Tracing mutations in a minibinder against an archaeal DUF86 domain-containing protein

The target was a DUF86 domain-containing protein from Archaea.

Target sequence: MKDDSVFLKHILENIDDISEFTKNITKKDFLSNKEKQNAVVRSLEVIGEAAKNISETMKEKYPKVPWKEIIGTRDKIIHHYFGVDLDIVWDIIKINLPDLNKNIKKIITELEIM

Starting binder sequence: MSARERLREYLREQGYTEEQIDDLEAALAEIASGEDPEDRGARFRRLLNQSKSEVIRWALIALMLHGDRDIFEAPTPEEIAERILRFA

All structures and outcomes described here were predicted computationally, and none was checked by experiment.

Step 1 made the loop mutation D70G, and predicted affinity was higher. Neither residue touched the target steadily, so glycine's flexibility may have helped indirectly. Binder Val55 and Trp58 gained contacts with target Pro66 and Leu100, respectively, while binder Leu65 lost a backbone hydrogen bond to target Lys76. This variant became the running best.

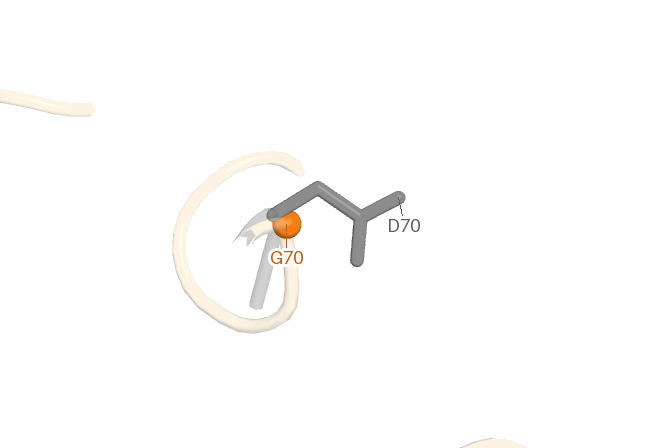
D70G, with no target residue near enough to draw; close-ups show old side chains in gray, new ones in orange and target residues in blue. These views use one predicted model apiece and draw its polar contacts as dashes; only those that persist from model to model count as bonds in the text.

Step 2 tried D68G in the same loop, and predicted binding was essentially unchanged. The aspartate had no lasting target contact, and glycine only grazed target Gly83. The running best kept Asp68.

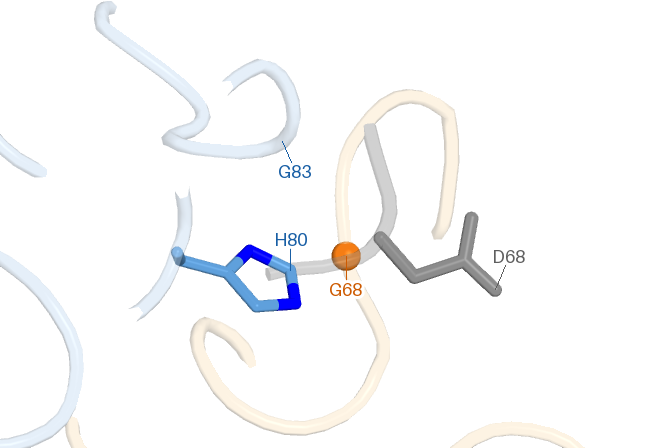
D68G with target His80 and Gly83.

Step 3 combined W58T, L65T and F72L, which were predicted to weaken binding greatly. Binder Trp58 had covered a broad target patch including Pro66, Ile70, Leu97 and Leu100, while binder Leu65 and Phe72 lay against target Ile88. The variant could not be placed reliably and was dropped. Lost hydrophobic surface was a likely cause, though no single mutation could be blamed.

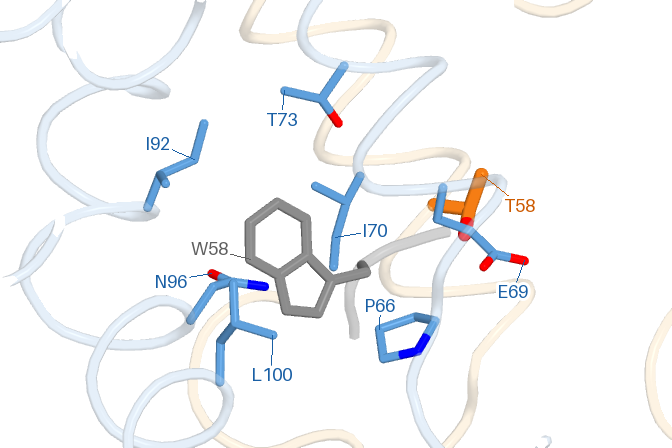
W58T overlaid on the earlier pose, with target residues including Pro66, Ile70 and Leu100.

Step 4 introduced F44I, V55F and F72Y, and predicted affinity was far lower. Binder Phe44 and Phe72 had bordered target Ile88, and binder Val55 had met target Pro66. Reshaping these side chains may have spoiled the fit, but no dependable complex emerged to show how. None was kept.

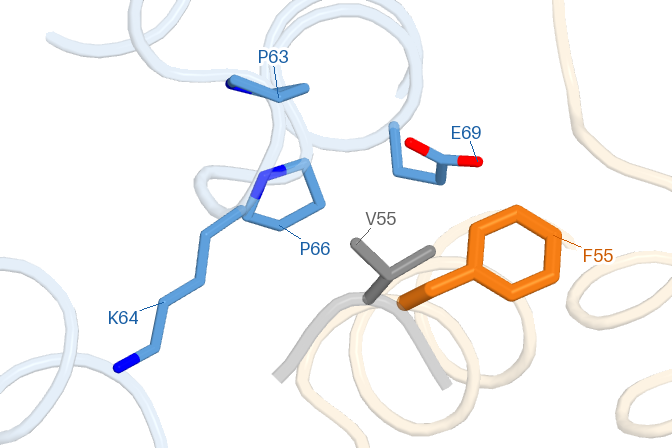
V55F with target Pro63, Lys64, Pro66 and Glu69.

In step 5, the loop mutation Y16Q was predicted to be strongly deleterious. Binder Tyr16 had both rested against target Glu69 and hydrogen-bonded to it. Glutamine can also donate hydrogen bonds, so the ring's reach and surface probably mattered. The variant had no convincing binding mode and was discarded.

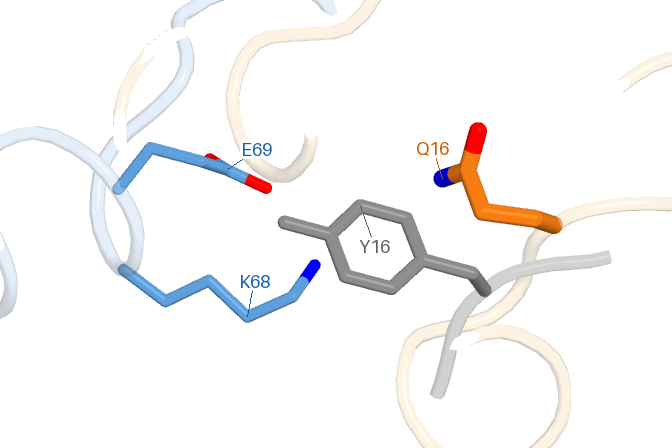
Y16Q overlaid on the earlier pose, with target Lys68 and Glu69.

Step 6 made I61V in helix 4, and predicted binding was improved. Valine kept isoleucine's contacts with target Ile88, Ile92 and Asn96. Binder Phe44, Trp58 and Leu65 also settled against target Ile88, Ile92 and Val84, respectively, suggesting that the smaller side chain let its neighbors approach. I61V joined the running best.

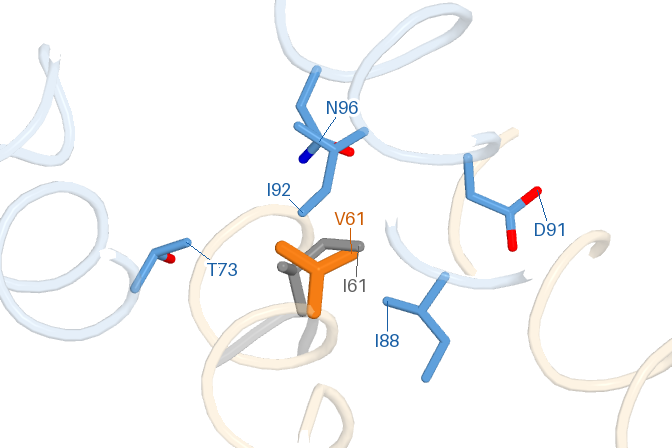
I61V with target residues including Ile88, Ile92 and Asn96.

Step 7 combined N49R, H66A and A88R, which together were predicted to strengthen binding. In helix 3, Arg49 leaned on target Ile95, which asparagine had only brushed. In helix 4, Ala66 gave up histidine's hydrogen bonds to the backbone of target Lys76 and His80. The binder's terminal Arg88 made no steady contact. Elsewhere, binder Arg69 gained hydrogen bonds to the backbone of target Phe82 and Gly83, while binder Val61 lost target Ile88 and Asn96. All three mutations were carried forward, their separate contributions unknown.

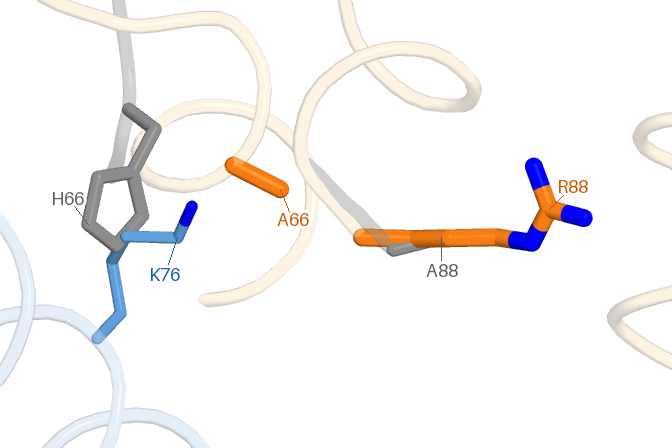
H66A and A88R with target Lys76, the old binder overlaid on the new pose.

Step 8 repeated D68G, which was now predicted to be beneficial. Glycine only skimmed target Gly83 and Asp85, but binder Leu65 and Ala66 came to rest against target Lys76, even as binder Glu54 lost hydrogen bonds. Given the neutral result in step 2, the value of a flexible loop apparently depended on the intervening mutations. D68G entered the running best.

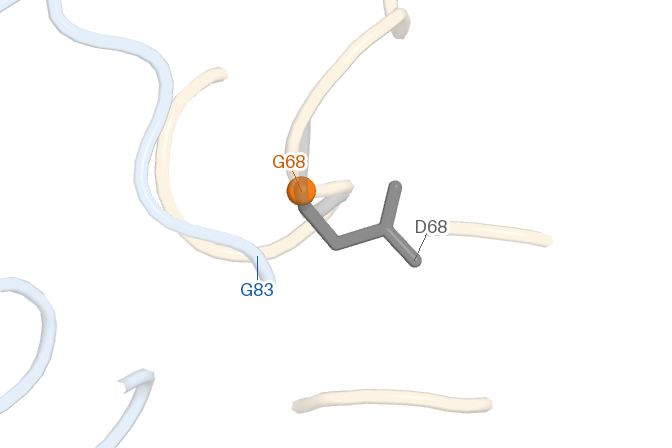
D68G with target Gly83.

Step 9 tested L65M in helix 4, and predicted binding was reduced. Methionine preserved contacts with target Lys76 and Ile88 but missed Ile77, so branched leucine probably filled this site better. Leu65 stayed.

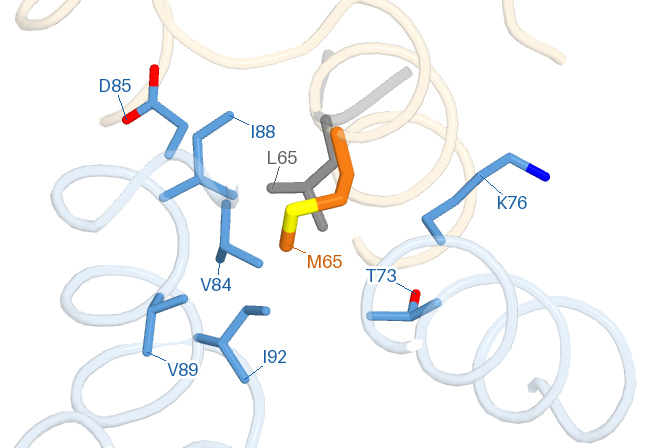
L65M with target residues including Lys76, Val84 and Ile88.

In step 10, E54P in helix 4 was predicted to be neutral. Proline kept the contact with target Pro66 and removed a negative charge near target Asp99. Any relief from repulsion may have been small or offset by proline's backbone constraints. The running best did not change.

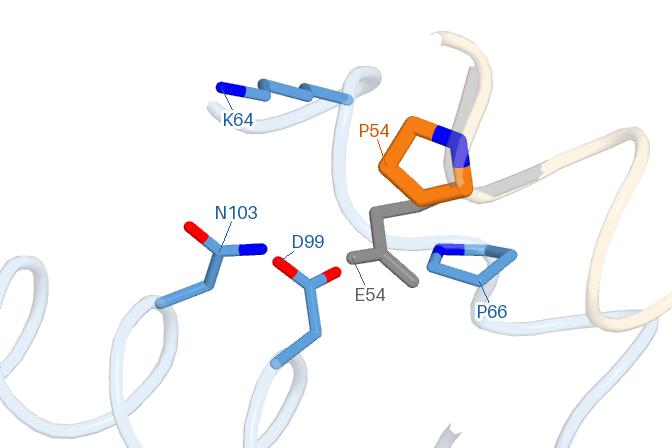
E54P with target Lys64, Pro66, Asp99 and Asn103.

Step 11 brought together R45P, L48T and A66I, and predicted affinity was much lower. Binder Arg45 had formed a salt bridge with target Asp91 and, alongside binder Leu48, covered target Ile95. Binder Ala66 had adjoined target Lys76. Proline cannot make that bridge and might distort helix 3, but with simultaneous changes and no trustworthy complex, the cause remained uncertain. The set was rejected.

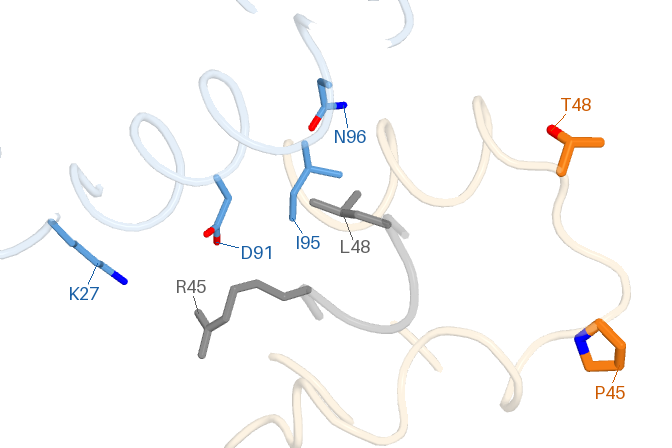
R45P and L48T overlaid on the earlier pose, with target Lys27, Asp91, Ile95 and Asn96.

Step 12 made W58L alone, which was predicted to be very harmful. From helix 4, the tryptophan had reached target Pro66, Glu69, Ile70, Thr73, Ile92, Asn96, Leu97 and Leu100. With leucine, the binder's placement became uncertain, suggesting that hydrophobicity without the broad indole ring was insufficient. Trp58 was retained.

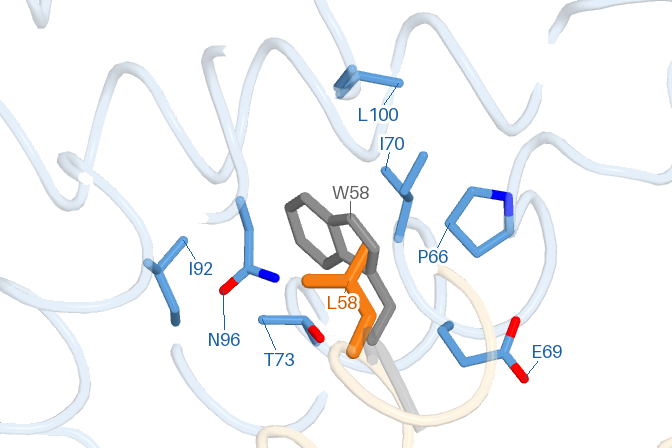
W58L with target residues including Pro66, Ile70, Ile92 and Leu100.

Step 13 put A59N into helix 4, and predicted binding was sharply reduced. Asparagine pressed against target Glu69, which alanine had scarcely reached, and binder Arg45 lost contact with target Ile95. Crowding by a polar group was possible, although the contacts did not explain so large a drop. Ala59 remained.

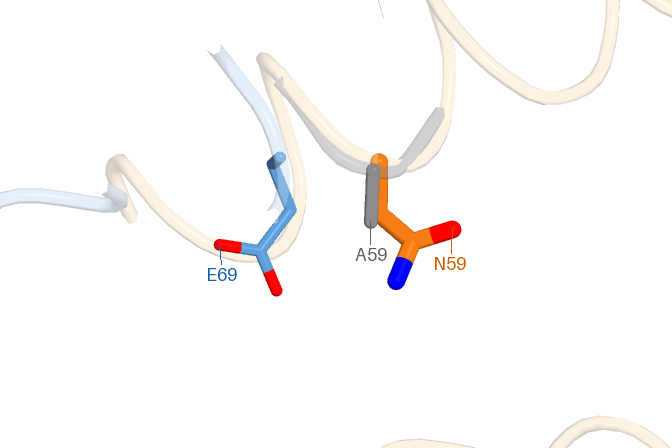
A59N with target Glu69.

In step 14, V61M was predicted to weaken binding severely. Valine had touched only target Ile92, whereas methionine also reached Thr73 and Ile88. However, binder Phe44 lost target Ile88 and binder Trp58 lost target Ile92, reversing gains from step 6. Valine, which stayed, had now outperformed two larger residues, probably because it left room for its neighbors.

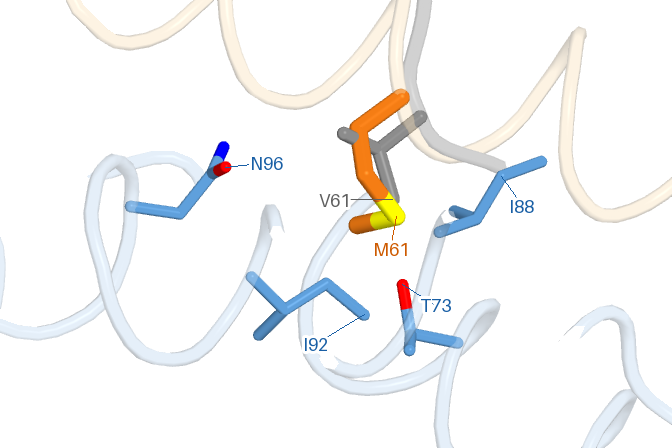
V61M with target Thr73, Ile88, Ile92 and Asn96.

Step 15 introduced F44G in helix 3, and predicted affinity was far lower. The ring had lain against target Ile88 and Asp91, and without it no reliable arrangement was found. Glycine likely left a gap and may also have loosened the helix. The running best kept Phe44.

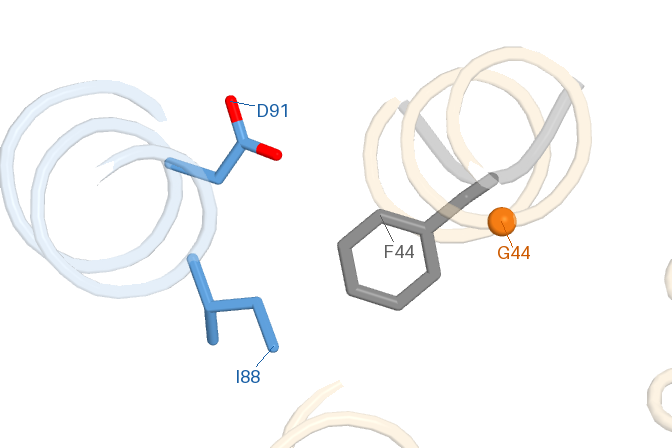
F44G with target Ile88 and Asp91.

Step 16 tried A66L in helix 4, which was predicted to be deleterious. Both residues contacted target Lys76, and binder Glu54 even regained hydrogen bonds to target Leu100 and Asn103. The contacts offered no clear explanation, and alanine was retained.

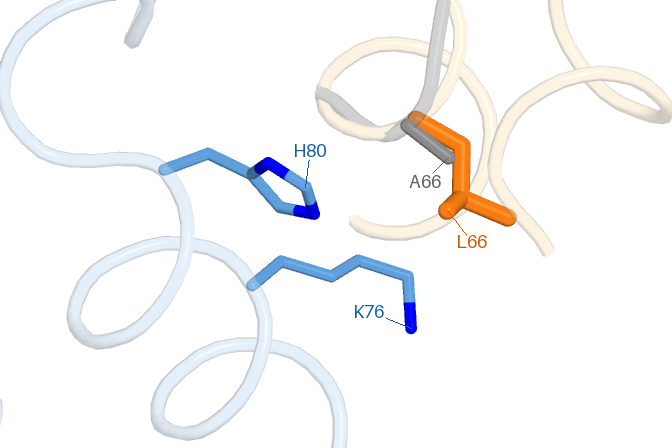
A66L with target Lys76 and His80.

Step 17 made Q14E in helix 1, and predicted binding was greatly reduced. The backbone hydrogen bond from binder Gln14 to target Lys68 gave way to a glancing contact, and binder Phe44 lost target Ile88. Glutamate formed no salt bridge with the lysine and may instead have shifted the binder's seating. Gln14 was kept.

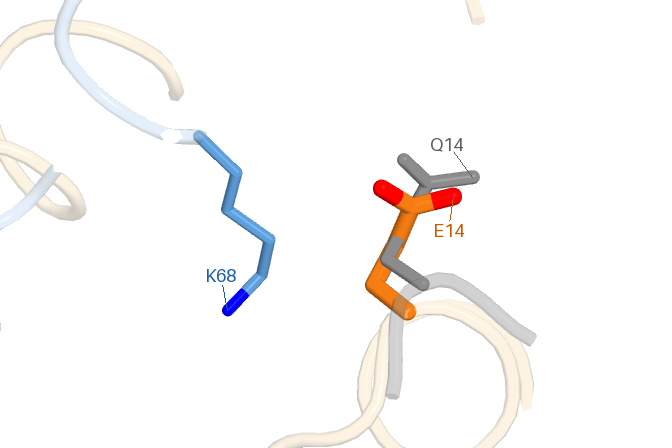
Q14E with target Lys68.

The overall best was the design from step 8, carrying N49R, I61V, H66A, D68G, D70G and A88R. Its predicted affinity was far higher than that of the starting binder, and its interface was modelled with confidence.

Best binder sequence: MSARERLREYLREQGYTEEQIDDLEAALAEIASGEDPEDRGARFRRLLRQSKSEVIRWALVALMLAGGRGIFEAPTPEEIAERILRFR

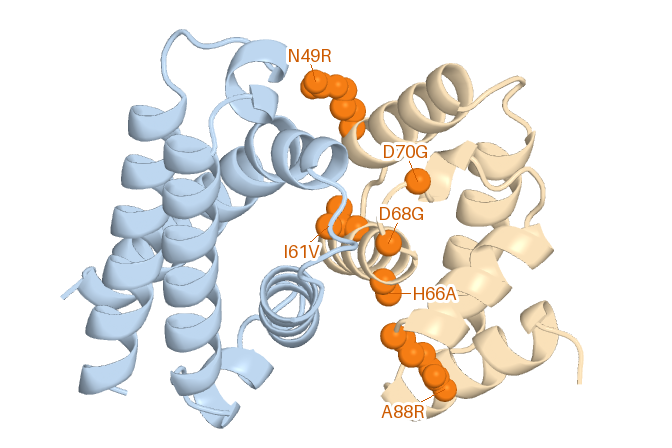
The whole final complex, with the target in pale blue, the binder in pale orange and side chains that differ from the start as orange spheres.

Against this target, the predictions favored a largely hydrophobic face on binder helix 4: broad, aromatic Trp58, compact Val61 and branched Leu65, with small alanines at 59 and 66. Around it, binder Phe44 and Phe72 supplied rings against target Ile88, binder Leu48 and Arg49 covered target Ile95, and binder Tyr16 gave target Glu69 both a ring and a hydrogen bond. Binder Arg45 and Arg57 paired with target Asp91 and Asp99, respectively, though neither arginine was tested alone. Neutral glutamine was favored at binder position 14, as was glycine at 70 and, depending on context, at 68. The predictions argued against shrinking the binder's aromatic residues at 16, 44 and 58, enlarging the side chains at 59, 61 and 66, or placing a negative charge at 14.